# Designing a minibinder against a DUF4259 domain-containing protein

Our target was a DUF4259 domain-containing protein from Xanthomonadaceae.

The target sequence: MGAWGHGSFENDDACDLVCDLTECTDLSMLEEALRAAINPDDYLEAPEAGRAVAAAEVVLALLGQPTDALAEEEELLAWVKARNQVPSATLLSLAQLAVQRVQADDCELRELKEESGSLDEWMAEVDRLQAGLRAAGGAAG

The starting binder: QSFYERMGERYTEMIDEVFDRLDEIENEGGSAEEERFLLYLLAELLMNRRRTQKIIRALRAAQ

None of these binders was made or tested, so every structure and binding effect here is a prediction.

## Round 1: R57D

With R57D in place, the binder was predicted to fall far short of the running best, our starting design. Arg57, on the binder's second helix, had formed salt bridges with the target's Asp42 and Asp106, and the variant could not be placed reliably. Setting a negative charge beside those aspartates probably turned attraction into repulsion.

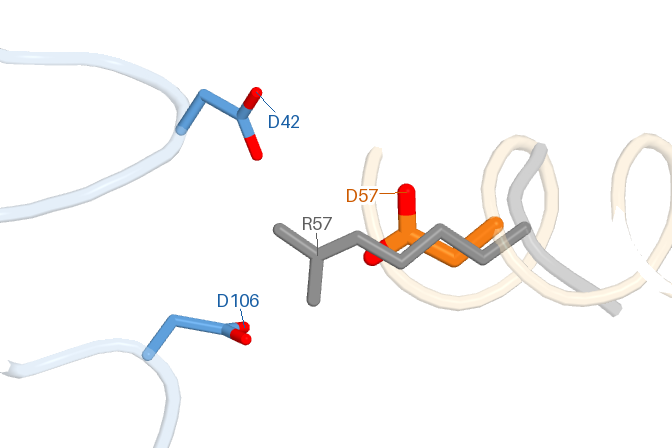
R57D overlaid on the earlier pose near target Asp42 and Asp106, with the old side chain gray, the new one orange and target residues blue. Dashes in these pictures mark polar contacts in a single prediction; a bond that most other predictions lack is treated as absent in the text.

## Round 2: L42W/R50Y

The computed outcome of L42W/R50Y was a large loss of binding. Further back along that helix, Leu42 had rested against target Leu97, while Arg50 had paired with target Asp105 and Asp106 despite lying close to the positive Arg101. No dependable binding position emerged. Tryptophan's bulk or the lost charge could have been responsible, but we couldn't separate them.

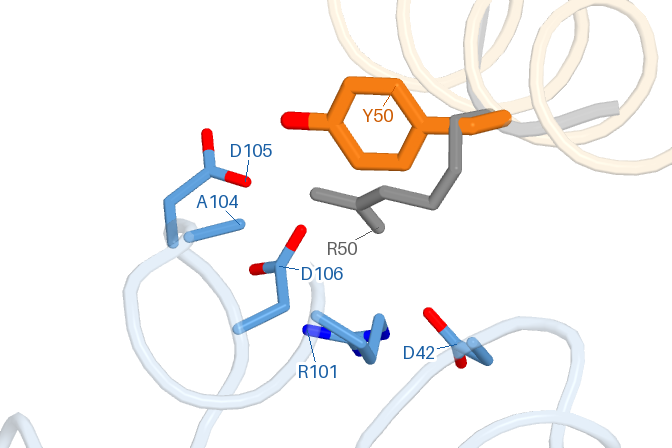
R50Y overlaid on the earlier pose, with target Arg101, Asp105 and Asp106.

## Round 3: L42S

L42S was expected to come out far behind the running best. Again the model could not settle on a complex, and this time the binder's position 42 alone had changed. Small, polar serine presumably could not replace leucine's hydrophobic contact with target Leu97.

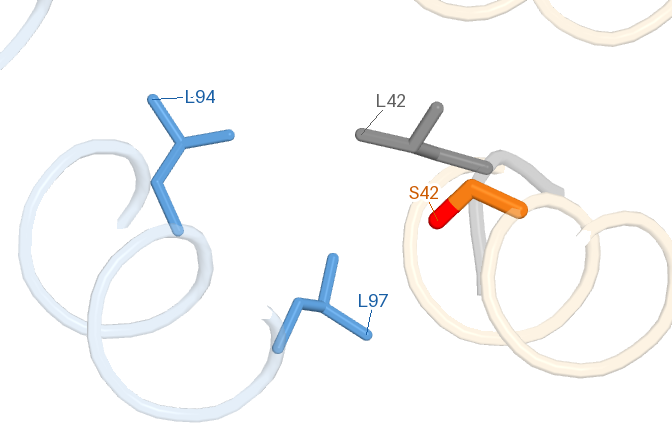
L42S beside target Leu94 and Leu97.

## Round 4: D23A/E35A

Carrying D23A/E35A, the binder appeared in the model to underperform the running best. Asp23, on its first helix, had made a salt bridge with target Arg35, and Glu35, on its second, a hydrogen bond with target Thr90. Neither alanine kept a lasting contact. Removing Asp23 also took a negative charge away from target Glu31, but any relief seemed too small to pay for the lost bonds.

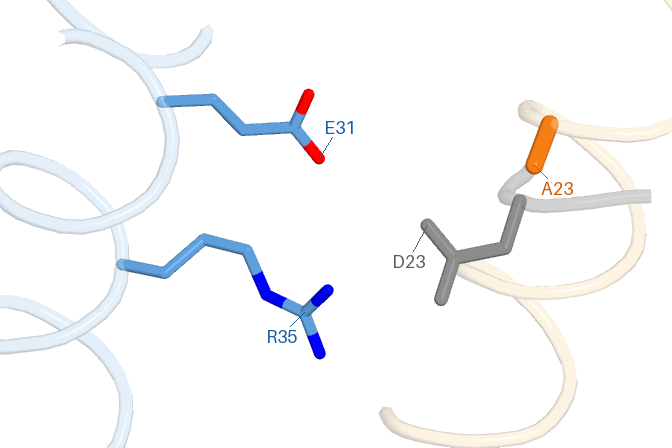
D23A beside target Glu31 and Arg35.

## Round 5: R49G/K54N

For R49G/K54N, the predicted result was a steep drop in binding. On the second helix, Arg49 had hydrogen-bonded to the target backbone at Ile38, Asn39 and Pro40 and leaned on Asp41, while Lys54 had paired with target Asp105. Glycine only grazed the target's Pro40, and asparagine its Asp106. The binder's Ile15 gained a contact with Pro40, but its Arg50 lost the bridge to Asp105. Either mutation might have done the damage.

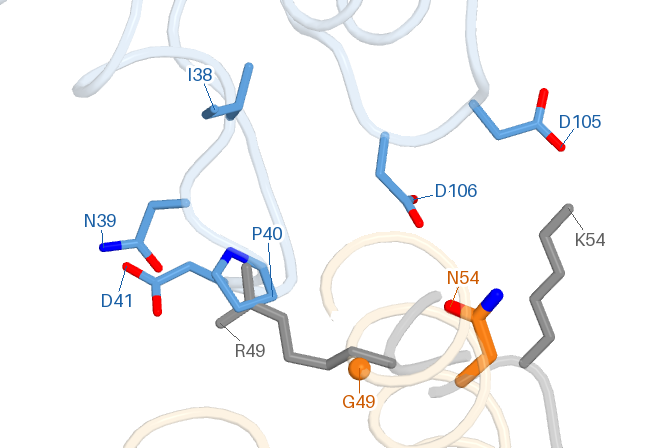
R49G/K54N with target residues Ile38 to Asp41, Asp105 and Asp106.

## Round 6: L22V/L39Q

The calculations put L22V/L39Q well behind the running best. Position 22, on the first helix, met the target only faintly before and after. On the second helix, Leu39 had nestled against target Thr90 and Ser93; glutamine stayed against Ser93 and hydrogen-bonded to Thr90. Meanwhile the binder's Glu35 lost its own bond to Thr90, and its Phe19 left target Leu94. The new polar contact may have displaced better ones, though the valine could have contributed.

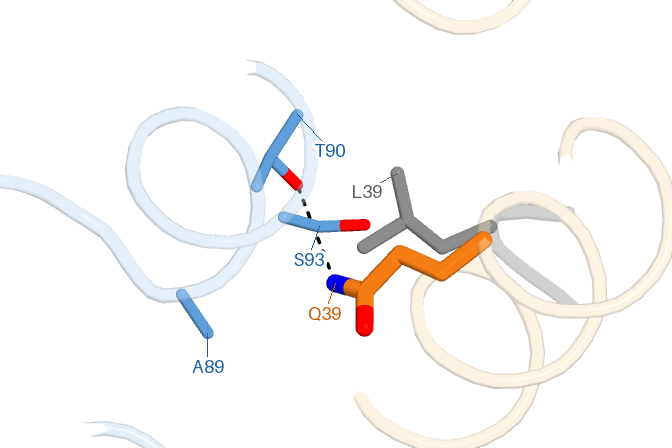
L39Q beside target Ala89, Thr90 and Ser93.

## Round 7: Q53M

With Q53M, the binder was predicted to outbind the running best. Both glutamine and methionine lay against target Asp41 from the second helix, so the contacts didn't explain the gain. Perhaps methionine, which favors helices and has no polar amide to strip of water, fitted there at less cost. We carried this design forward as the running best.

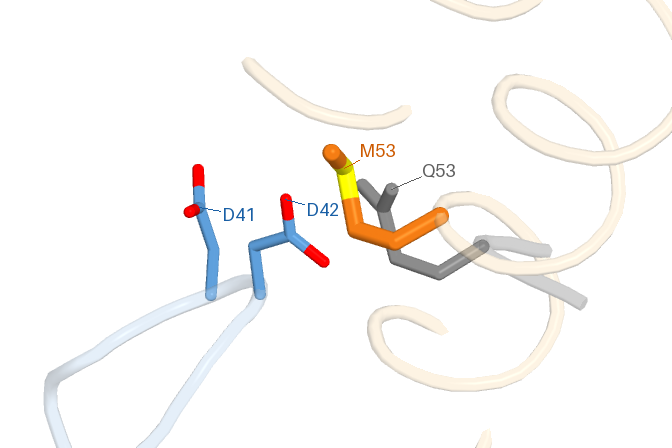
Q53M beside target Asp41 and Asp42.

## Round 8: R49K

The modelled outcome of R49K was a major loss of binding. Lysine kept the charge, but it hydrogen-bonded only to target Asn39, where arginine had held the backbone from Ile38 to Pro40. The binder's Met53 also came away from target Asp41. So charge was apparently not enough: arginine's broad guanidinium group can donate hydrogen bonds over a span that lysine's amine cannot cover.

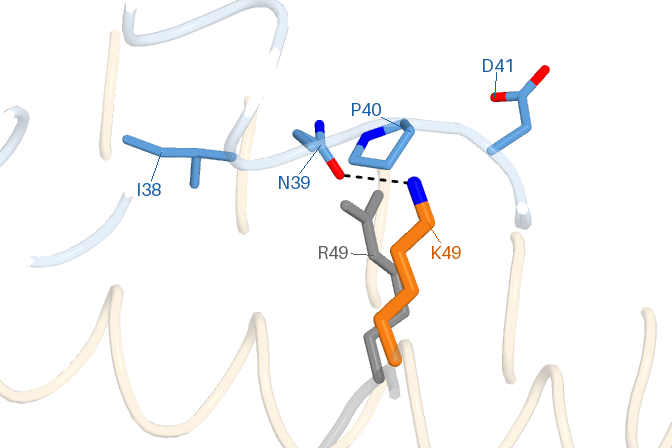
R49K beside target Ile38, Asn39, Pro40 and Asp41.

## Round 9: L39F

If tested, L39F would be expected to trail the running best badly. Phenylalanine kept leucine's contacts with target Thr90 and Ser93 and reached Leu94 and Leu97 as well. The binder's Arg50 gained a hydrogen bond to the backbone of target Asp105, but its Arg49 lost the one to Ile38. The larger ring may have nudged the helix out of position; touching more of the target did not mean fitting it better.

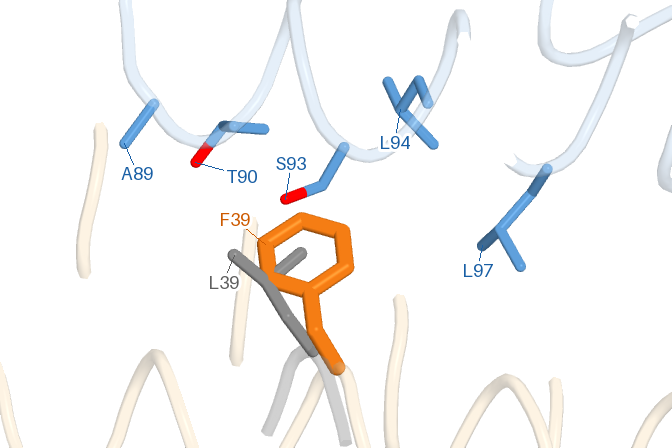
L39F among target Thr90, Ser93, Leu94 and Leu97.

## Round 10: G8H

With G8H in place, the binder looked in the model to roughly match the running best. Gly8, on the first helix, had made no regular contact, whereas histidine sat against target Asp41 and hydrogen-bonded to it. But the binder's Arg49 gave up its bonds to the target backbone at Ile38 and Pro40. Gain and loss may have cancelled, and we kept the glycine.

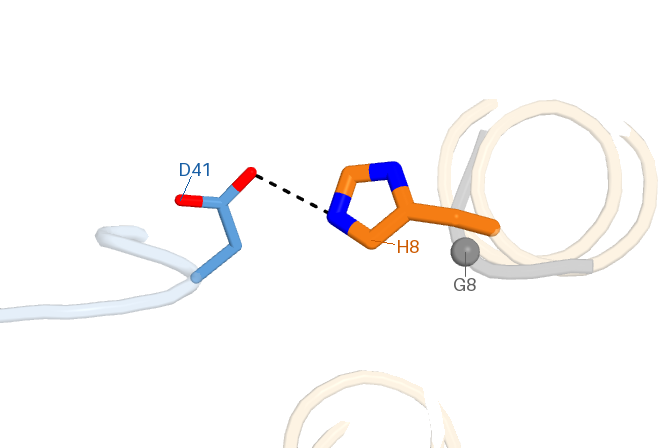
G8H beside target Asp41.

## Round 11: R57M

R57M brought a large predicted loss of binding. Methionine only brushed target Asp42, and the salt bridges to Asp42 and Asp106 were gone. Taken with round 1, this suggested that avoiding repulsion was not enough, and that the site needed a positive charge.

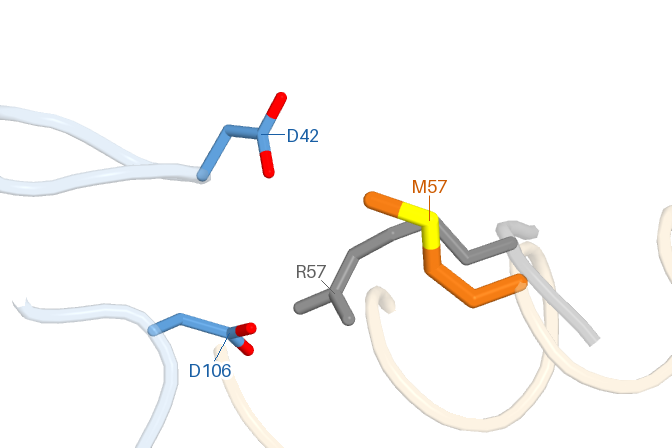
R57M beside target Asp42 and Asp106.

## Round 12: F19K

We would expect F19K to finish far behind the running best. Phe19, on the binder's first helix, had lain against target Arg35 and Leu94, and with lysine there the model found no convincing arrangement. The mutation probably cost hydrophobic packing while also pressing a positive charge toward Arg35.

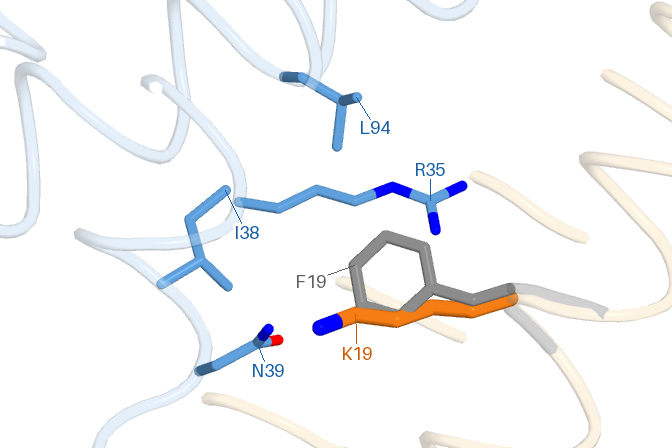
F19K overlaid on the earlier pose, with target Arg35, Ile38, Asn39 and Leu94.

## Round 13: E26F/E35T

Given E26F/E35T, the binder was computed to underperform the running best. Phenylalanine removed the first helix's Glu26 from beside the like-charged target Glu31, but found no stable partner. Threonine at 35 scarcely reached target Thr90, losing glutamate's hydrogen bond, and the binder's Met53 slipped off target Asp41. As in round 4, a shorter residue at 35 accompanied a loss, though neither round isolated it.

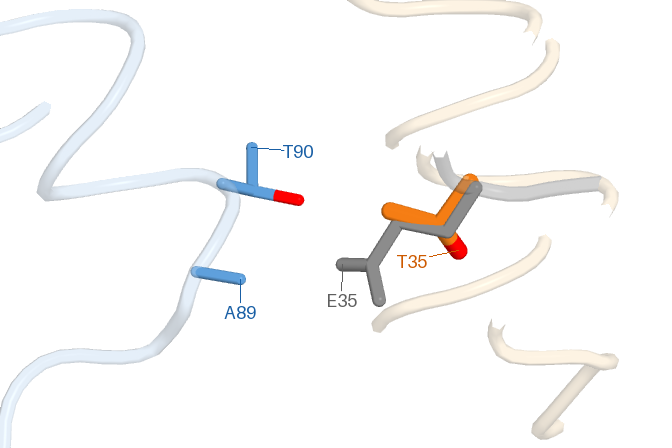
E35T beside target Ala89 and Thr90.

## Round 14: F19L

The predicted outcome of F19L was a loss of binding, milder than with lysine. Leucine stayed against target Arg35 and made a backbone hydrogen bond to it, but no longer reached Leu94. The binder's Glu26 picked up contacts with target Ser88 and Thr90, which did not make up the difference. Phenylalanine's size seemed to matter along with its hydrophobicity.

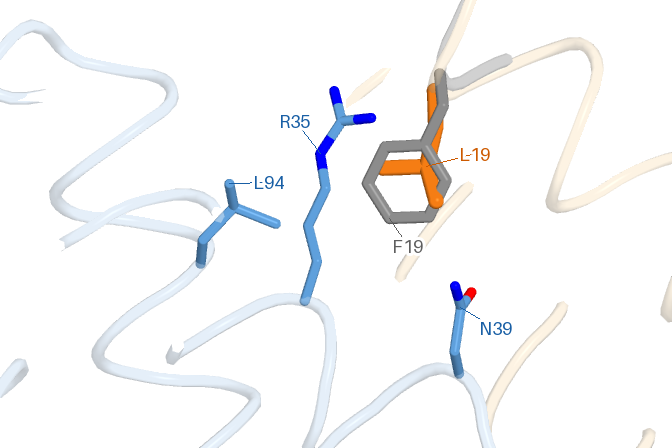
F19L beside target Arg35, Asn39 and Leu94.

## Round 15: F19K/L39Y

F19K/L39Y was projected to land far behind the running best. It replaced the binder's phenylalanine against target Arg35 and Leu94, and its leucine against Thr90 and Ser93, leaving no trustworthy model of the complex. F19K had done as much alone, so we learned little about the tyrosine.

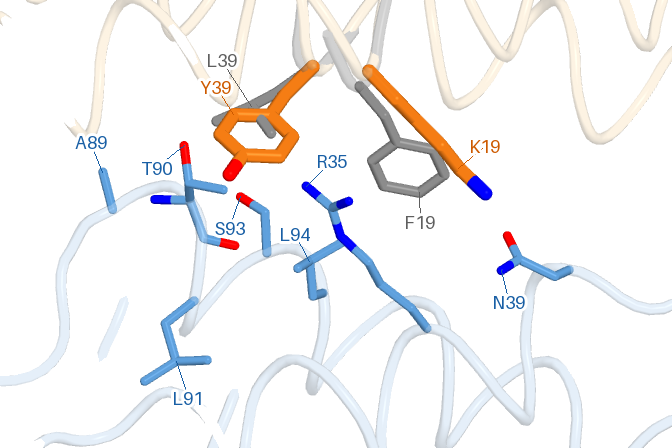
F19K/L39Y overlaid on the earlier pose, with target Arg35, Thr90, Ser93 and Leu94.

## Round 16: R49I

With R49I, the binder was predicted to underperform the running best by a wide margin. Isoleucine's side chain cannot donate the hydrogen bonds that arginine had made to the target backbone from Ile38 to Pro40, and the binder's placement became uncertain. That fitted the results with glycine and lysine: this site seemed to call specifically for arginine.

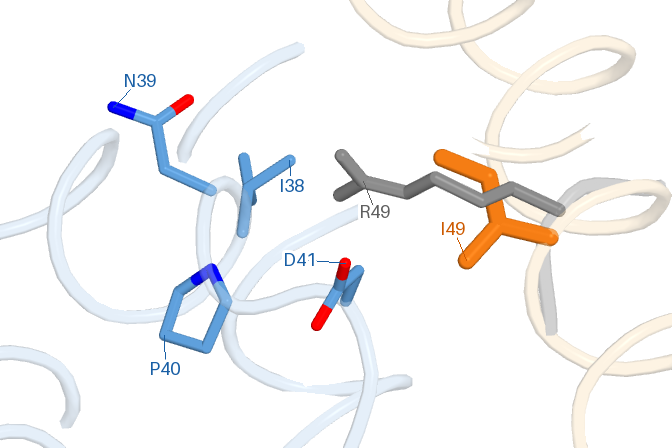
R49I overlaid on the earlier pose, with target residues Ile38 to Asp41.

## Round 17: E44V/R57K

The computed outcome of E44V/R57K was a gain in binding. Lysine preserved the salt bridges to target Asp42 and Asp106, consistent with a need for positive charge at 57. Position 44, also on the second helix, had no persistent target contact as glutamate or as valine. The contacts therefore left the gain unexplained, and we couldn't credit either mutation alone. We kept both.

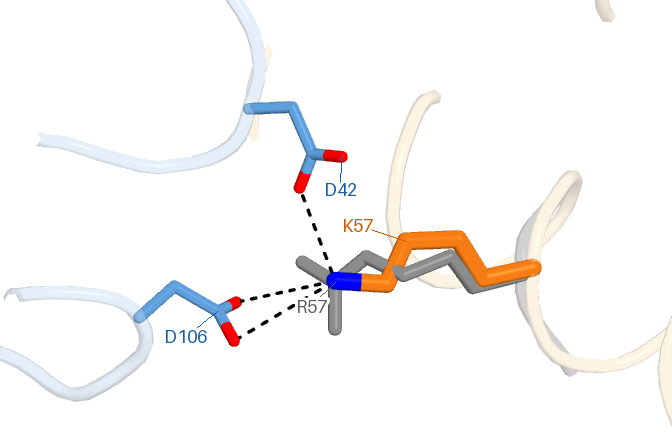
R57K beside target Asp42 and Asp106.

## What this target wants from a binder

The best design overall combined E44V/Q53M/R57K. It was predicted to bind far better than the starting design, with a confidently modelled interface.

Its sequence: QSFYERMGERYTEMIDEVFDRLDEIENEGGSAEEERFLLYLLAVLLMNRRRTMKIIKALRAAQ

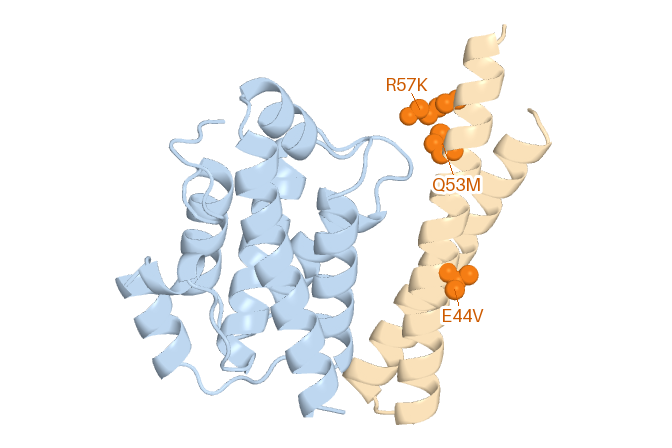
The final complex, with the target pale blue, the binder pale orange and the side chains that differ from the start as orange spheres.

So what did the predictions favor? Against the target's helices, they favored hydrophobic side chains of the right size: the binder's Phe19 on target Arg35 and Leu94, Leu39 on Thr90 and Ser93, and Leu42 on Leu97. The binder's Leu46 also covered target Ile38 and Leu97, though it was never varied. Nearby, the binder's Asp23 and Glu35 seemed worth keeping for their bonds to target Arg35 and Thr90, judging only from paired mutations.

Against the target's acidic loops, they favored arginine at binder position 49 to hold the backbone, methionine at 53 against Asp41, and lysine or arginine at 57 to bridge Asp42 and Asp106. The binder's Arg50 and Lys54 added salt bridges to target Asp105, though neither was changed alone.

They argued against replacing the binder's Arg49, even with lysine, removing the positive charge at 57, putting polar or charged residues at 19 or 42, shrinking Phe19 or enlarging Leu39. And they gave no reason to chase new contacts at the expense of those already in place.